# Fitting a minibinder to a pseudomonad DUF6916 domain

How can a helical binder cover a surface where greasy side chains lie among histidines, acids and exposed backbone? Burying hydrophobic groups generally pays, but polar groups stripped of water need new partners. This is the problem posed by the strands and loops of the target, a DUF6916 domain-containing protein from Pseudomonas.

Target sequence: MDSMPSFALLSAAVGQPFHLWLSPEQVLAIELIGVEEGIAMTPRHCCYHAHFALPLPYSLPQEVYRVGRPGEDGWALLLTPGMPTSDGRHVLQAVFHTDRPA

Starting 92-residue minibinder: DEALRQLAAQIVYTQGEQLARGIFAESIVRNRVKKMLKLAFPDYSDEALDQYADILMEYLRSYRSALRRGDKKKQREIQKKIYRFLLFIKNQ

A model of the two together, with the target as the first chain:
């Protein structure tokens, strides 16, 4: 129902903080550390994935979380654990597969 | 079906990569795949979801092989096969 963040929005926001809702009342600050393009199923689609680092000592399981920029409502994203950072922070990945802009 | 294309990509780029790198045991990868299936198809029985997860694991093992040899054409082909399998599940 709600739109998903575009590749351009995420690419411009690398290095910036995002909020992850642990509950309706509890927010965790996370960092967008990277955005990469993947292989889309067709030439008319694009695929990209974003990597969010959690602050130590947090780790979170695979789940649908609300994630957004500070002060924004955000998006419901399926996040899946990935490779930790070199300094040991846990990473959650979101993957997007959308129509390519005309 | 845009939602199922999104799900297929999520499965491939999160679980296929992890399987290829050997970071997590196959049982952990399988459980994450099954949880993704439960989110997409909440009305199916646990037994049906187990069977579907096993089939997806076979596709992911093939994806691992394609990743390891740098075969991007095969990687895309397997992603499409996963998408078509998800469509099959939806229509059951």

All structures here are models, and every effect on binding is computed from them rather than measured. Each candidate is made from, and compared with, the best design so far, called the parent.

## Helix 1 and the target's strands

Q: What follows from R to M at position 5, in helix 1?

A: Predicted binding is about the same, so the parent stays. Methionine keeps arginine's packing against target M41, H45 and H97. The hydrogen bond to H45 goes, but binder E2 forms one, perhaps compensating.

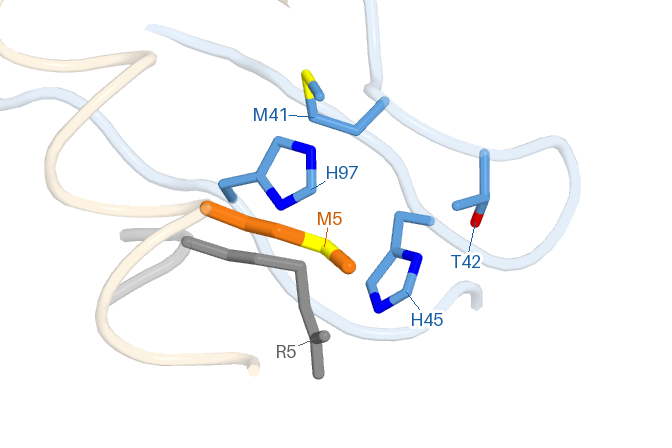
R to M at position 5, with the old side chain gray, the new one orange, and target M41, H45 and H97 blue. Only one of the repeated predictions is pictured each time, with dashes for its possible hydrogen bonds; the text counts only contacts that most of the models share.

Q: How about Q to N at position 6, Q to R at position 15 and M to Q at position 36?

A: The calculation strongly disfavors this candidate. In the parent, Q6 hydrogen-bonds to the backbone of target V95 and H97, Q15 only grazes the target, and M36 in helix 2 meets target Q62 and L78. The candidate cannot be placed reliably, so its contacts are unknown.

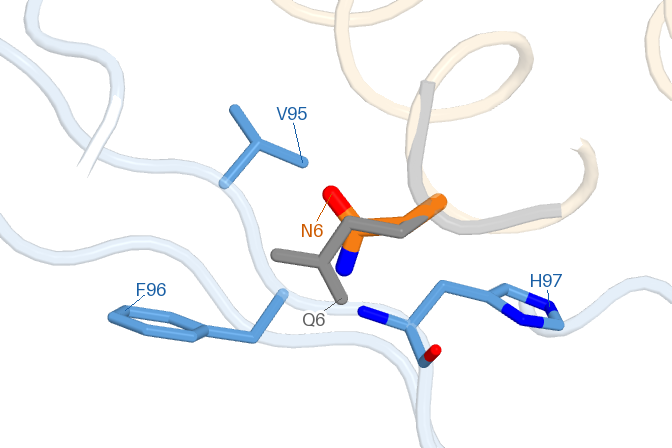
Q to N at position 6, with target V95, F96 and H97.

Q: And Q to S at position 6, Q to L at position 10 and K to W at position 72?

A: Together they are predicted to impair binding. S6 still bonds to target H97 but loses V95 and F96. L10 keeps packing on target L78 and V95 without glutamine's hydrogen bonds, while W72 in helix 4 rests on target I39, as lysine does. Shorter reach at position 6 may contribute.

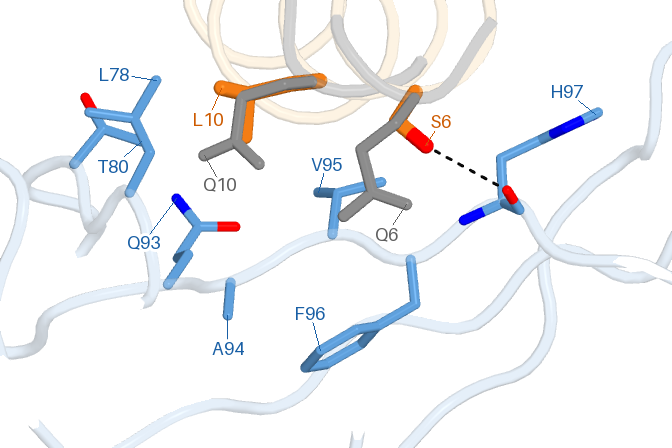
Q to L at position 10 and Q to S at position 6, with target L78, V95 and H97.

Q: What does T to S at position 14, in helix 1, do?

A: It is predicted to improve binding and is carried forward. Serine, a methyl group smaller, still touches target T80. Binder E2 gains a hydrogen bond to target H45, while binder Q10 loses its bonds to the target, so the contacts offer no clear explanation.

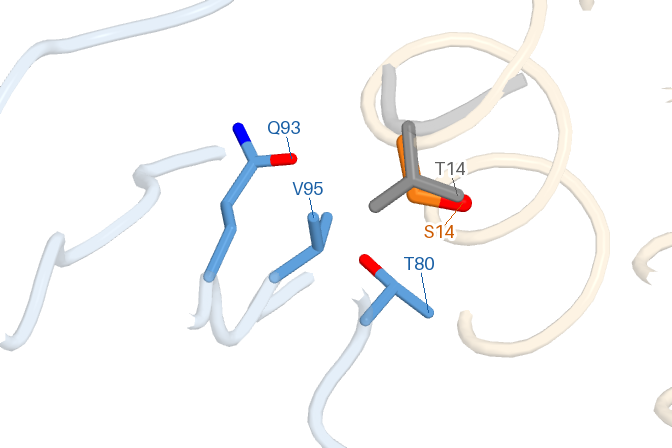
T to S at position 14, with target T80, Q93 and V95.

## Helix 2 and its neighbors

Q: How does M to Q at position 36 fare alone?

A: It is computed to be roughly neutral and is not kept. Packing shifts from target Q62 to L78, and binder Q15 gains a hydrogen bond to Q62. Methionine seems dispensable here.

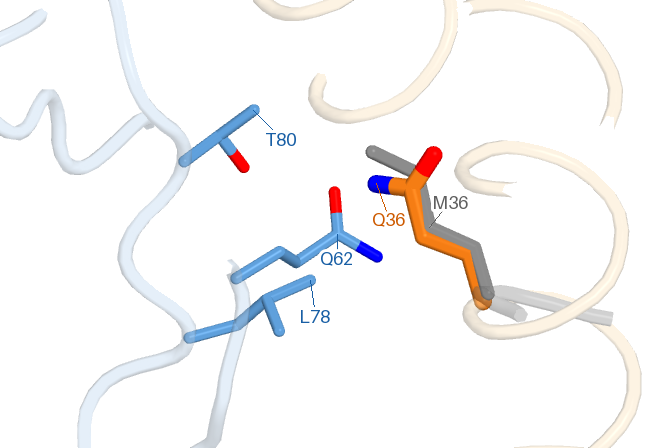
M to Q at position 36, with target Q62, L78 and T80.

Q: What of Q to W at positions 10 and 15, with I to L at position 23?

A: These changes are computed to be very unfavorable, and no trustworthy bound arrangement emerges. The parent's Q10 lies against target L78 and V95, its Q15 skims target Q62 and T80, and its loop residue I23 meets target M83. The tryptophans may be too bulky.

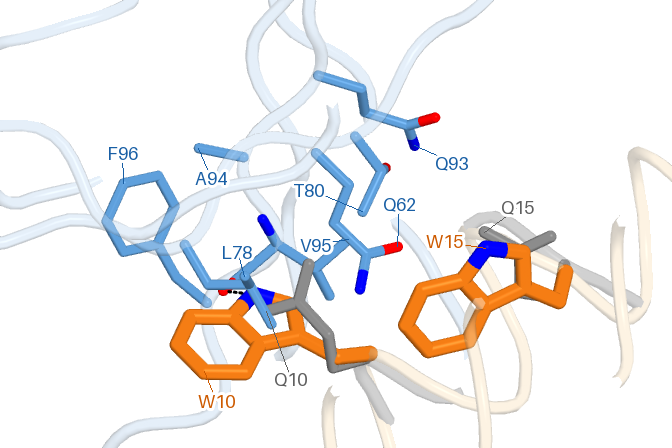
Q to W at positions 10 and 15, with target Q62, L78, T80 and V95.

Q: What results from Q to N at position 18, R to H at position 32 and Y to W at position 63?

A: The calculation strongly favors this candidate, which becomes the parent. N18 preserves a hydrogen bond to the backbone of target P81, H32 preserves contacts with target Q62 and P81, and position 63 in helix 3 still lacks a steady partner. Elsewhere, binder Y13 bonds through its backbone to target Q93, binder R21 meets target M83, and binder E17 approaches the like-charged target E36. The binder may settle differently, but no single change can take the credit.

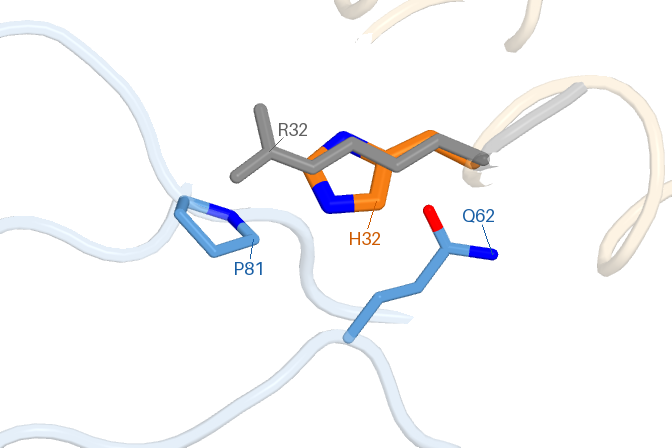
R to H at position 32, with target Q62 and P81.

Q: How do A to F at position 9, Q to Y at position 10 and H to L at position 32 compare?

A: They are predicted to impair binding greatly. F9 spreads beyond target H97 to A40, M41 and C47, Y10 adds bonds to the target backbone, and L32 retains histidine's contacts. However, binder E2 and R5 lose contacts with target H45, and binder Q6 loses its bond to target V95. The rings may displace the start of helix 1.

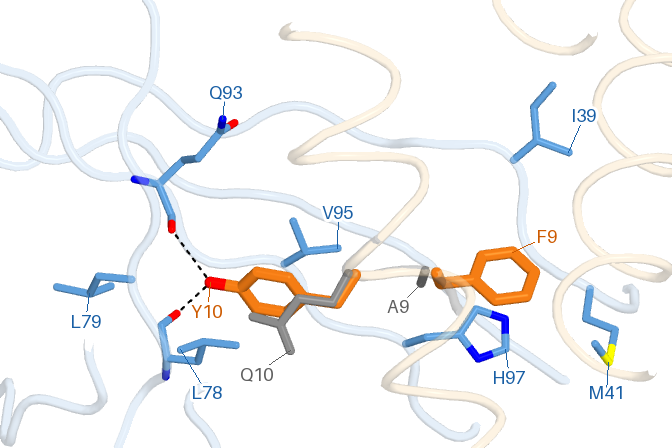
Q to Y at position 10 and A to F at position 9, with target M41, L78, V95 and H97.

## Around the target's methionine loops

Q: What about R to A at position 5, S to P at position 14 and K to A at position 80?

A: This candidate is computed to be highly unfavorable. A5 keeps target M41 but loses H45 and H97. In helix 4, A80 gives up lysine's packing and backbone bond with target M41. P14 touches target V95 as well as T80, but proline may distort the helix.

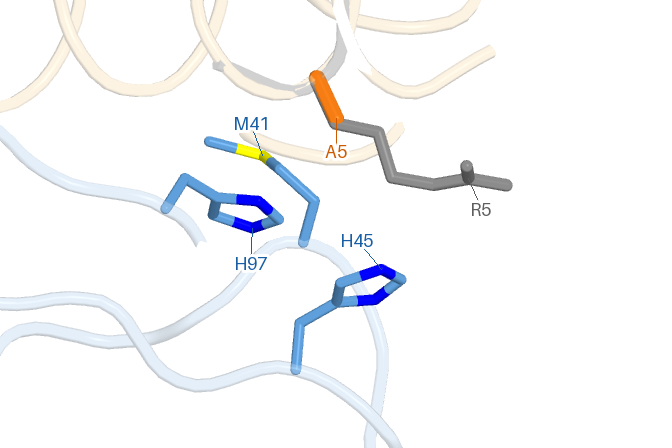
R to A at position 5, with target M41, H45 and H97.

Q: Does R to V at position 21, late in helix 1, matter?

A: Predicted binding hardly moves, and the parent stays. Either residue packs against target M83, suggesting that this contact needs no charge.

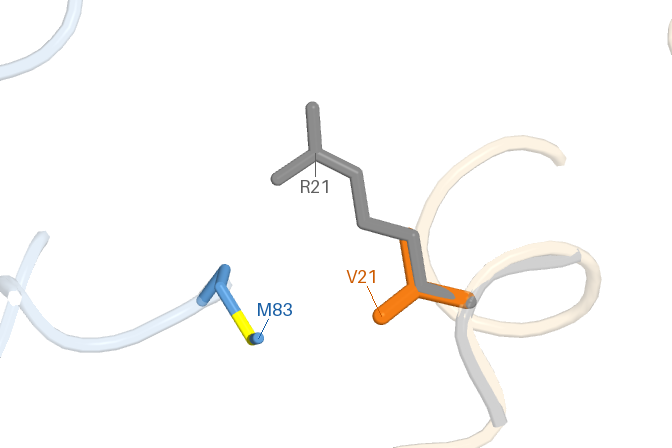
R to V at position 21, with target M83.

Q: What comes of A to L at position 8, E to T at position 17 and K to V at position 80?

A: They are heavily disfavored by the calculation. L8 packs more fully on target M41, and T17 removes the charge near target E36. Yet V80 loses its hold on target M41, and binder E2 its bond to target H45, losses that may outweigh any benefit.

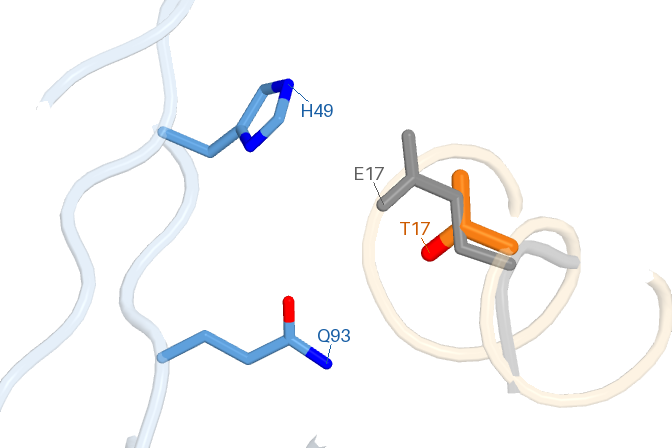
E to T at position 17, with target H49 and Q93.

Q: In helix 4, how about Q to M at position 75, K to R at position 80 and Y to I at position 83?

A: The set is predicted to impair binding. M75 and I83 maintain packing on target I39 and M41, respectively. R80, though still positive, loses target M41, and binder R76 loses its bond to the backbone of target A40. Charge alone seems insufficient at position 80.

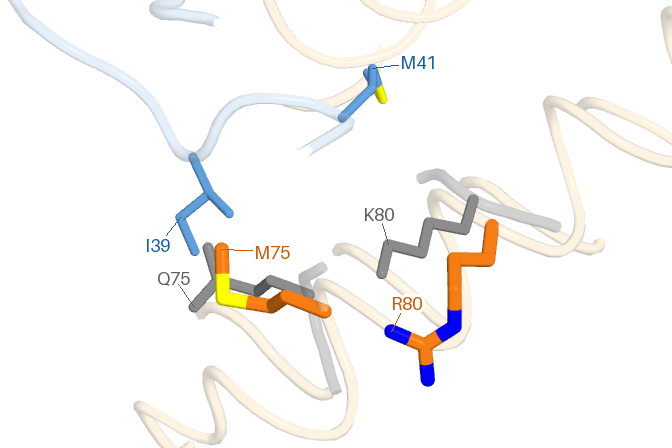
Q to M at position 75 and K to R at position 80, with target I39 and M41.

## The target's histidines and the interface rim

Q: What does A to D at position 9 do?

A: It is computed to be very unfavorable. Alanine packs on target H97, whereas aspartate hydrogen-bonds to it and touches target C47. The new bond probably cannot repay the cost of burying a charge.

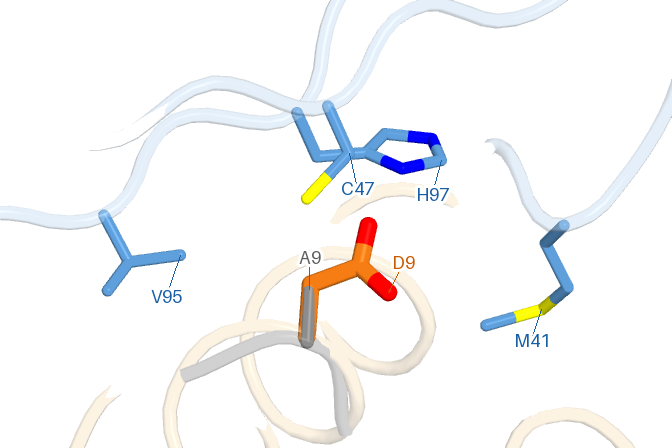
A to D at position 9, with target C47 and H97.

Q: And I to Y at position 23, in a binder loop?

A: The calculation finds little difference, so isoleucine stays. Tyrosine trades target G82 and M83 for P84, while binder F24 picks up G82, apparently an even exchange.

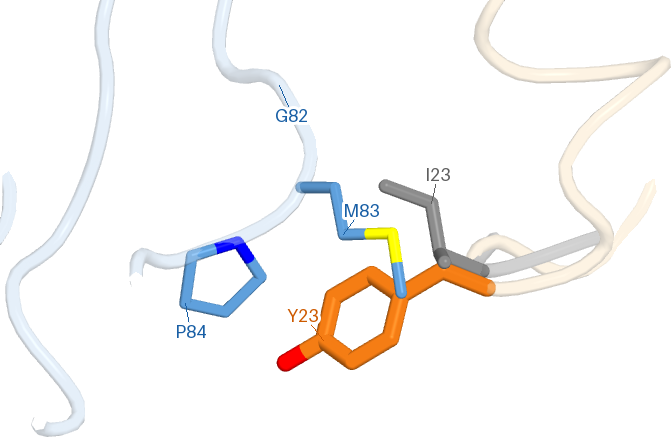
I to Y at position 23, with target G82, M83 and P84.

Q: How does Y to L at position 59, in helix 3, fare?

A: It is predicted to leave binding about level and is not kept. Consistent with this, neither residue steadily contacts the target.

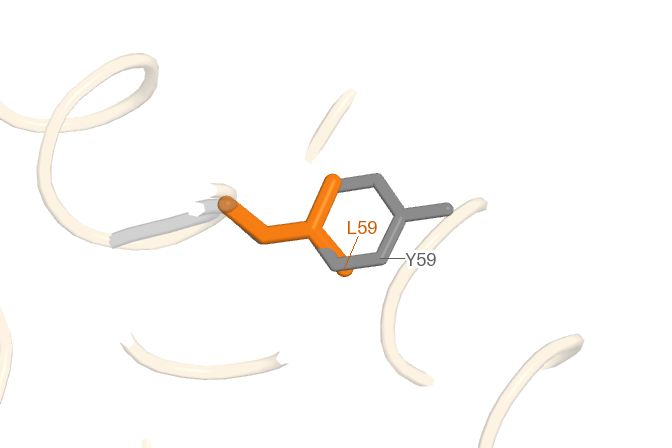
Y to L at position 59, with no target residue near enough to draw.

Q: What follows from E to K at position 2, F to Q at position 24 and Q to M at position 79?

A: The calculation disfavors them. K2 loses target H45, and Q24 only brushes target P81, where phenylalanine packs. M79 lies against target A40 and M41 but lacks glutamine's hydrogen bond to the backbone of target I39. Any of these losses could contribute.

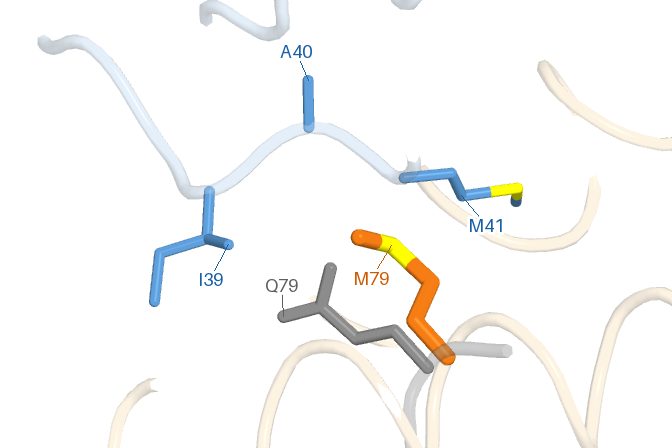
Q to M at position 79, with target I39, A40 and M41.

Q: What about E to K at position 2 alone?

A: It is predicted to impair binding. Lysine removes a like charge near target D99 but forfeits glutamate's packing and hydrogen bond with target H45. That contact seems to matter more, even though binder R5 now bonds to H45.

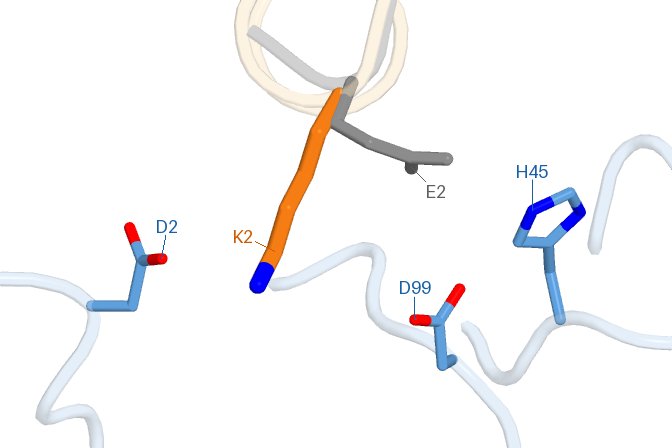
E to K at position 2, with target D2, H45 and D99.

## The whole interface

The best design carries T to S at position 14, Q to N at position 18, R to H at position 32 and Y to W at position 63. It is predicted to bind far better than the start, with a confidently modelled interface.

Final sequence: DEALRQLAAQIVYSQGENLARGIFAESIVRNHVKKMLKLAFPDYSDEALDQYADILMEYLRSWRSALRRGDKKKQREIQKKIYRFLLFIKNQ

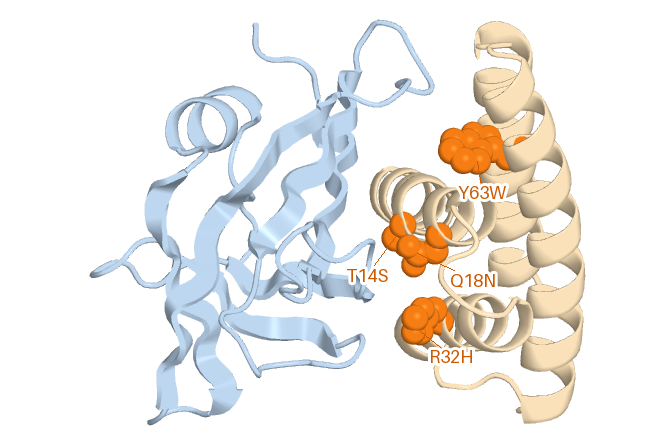
The final complex, with the target pale blue, the binder pale orange and changed side chains as orange spheres.

The predictions favor a helix 1 that fits closely against the target's strands. Single changes support glutamate over lysine at binder position 2, alanine over aspartate at 9 and serine over threonine at 14. In the models, binder Q6 bonds to target backbone, Q10 covers target L78 and V95, and aromatic Y13 packs broadly. Binder N18, H32 and W63 are favored as a group.

Along helix 4, the predictions appear to favor long polar side chains, with binder R76, Q79 and K80 both packing against the target's I39 to M41 loop and bonding to its backbone, though none is changed alone. Binder positions 5, 21, 23, 36 and 59 tolerate the single changes tried. Beyond avoiding an acid at 9 and charge reversal at 2, the combined changes argue, less firmly, against large rings at 9 and 10, shorter side chains at 6, proline at 14 and replacing K80.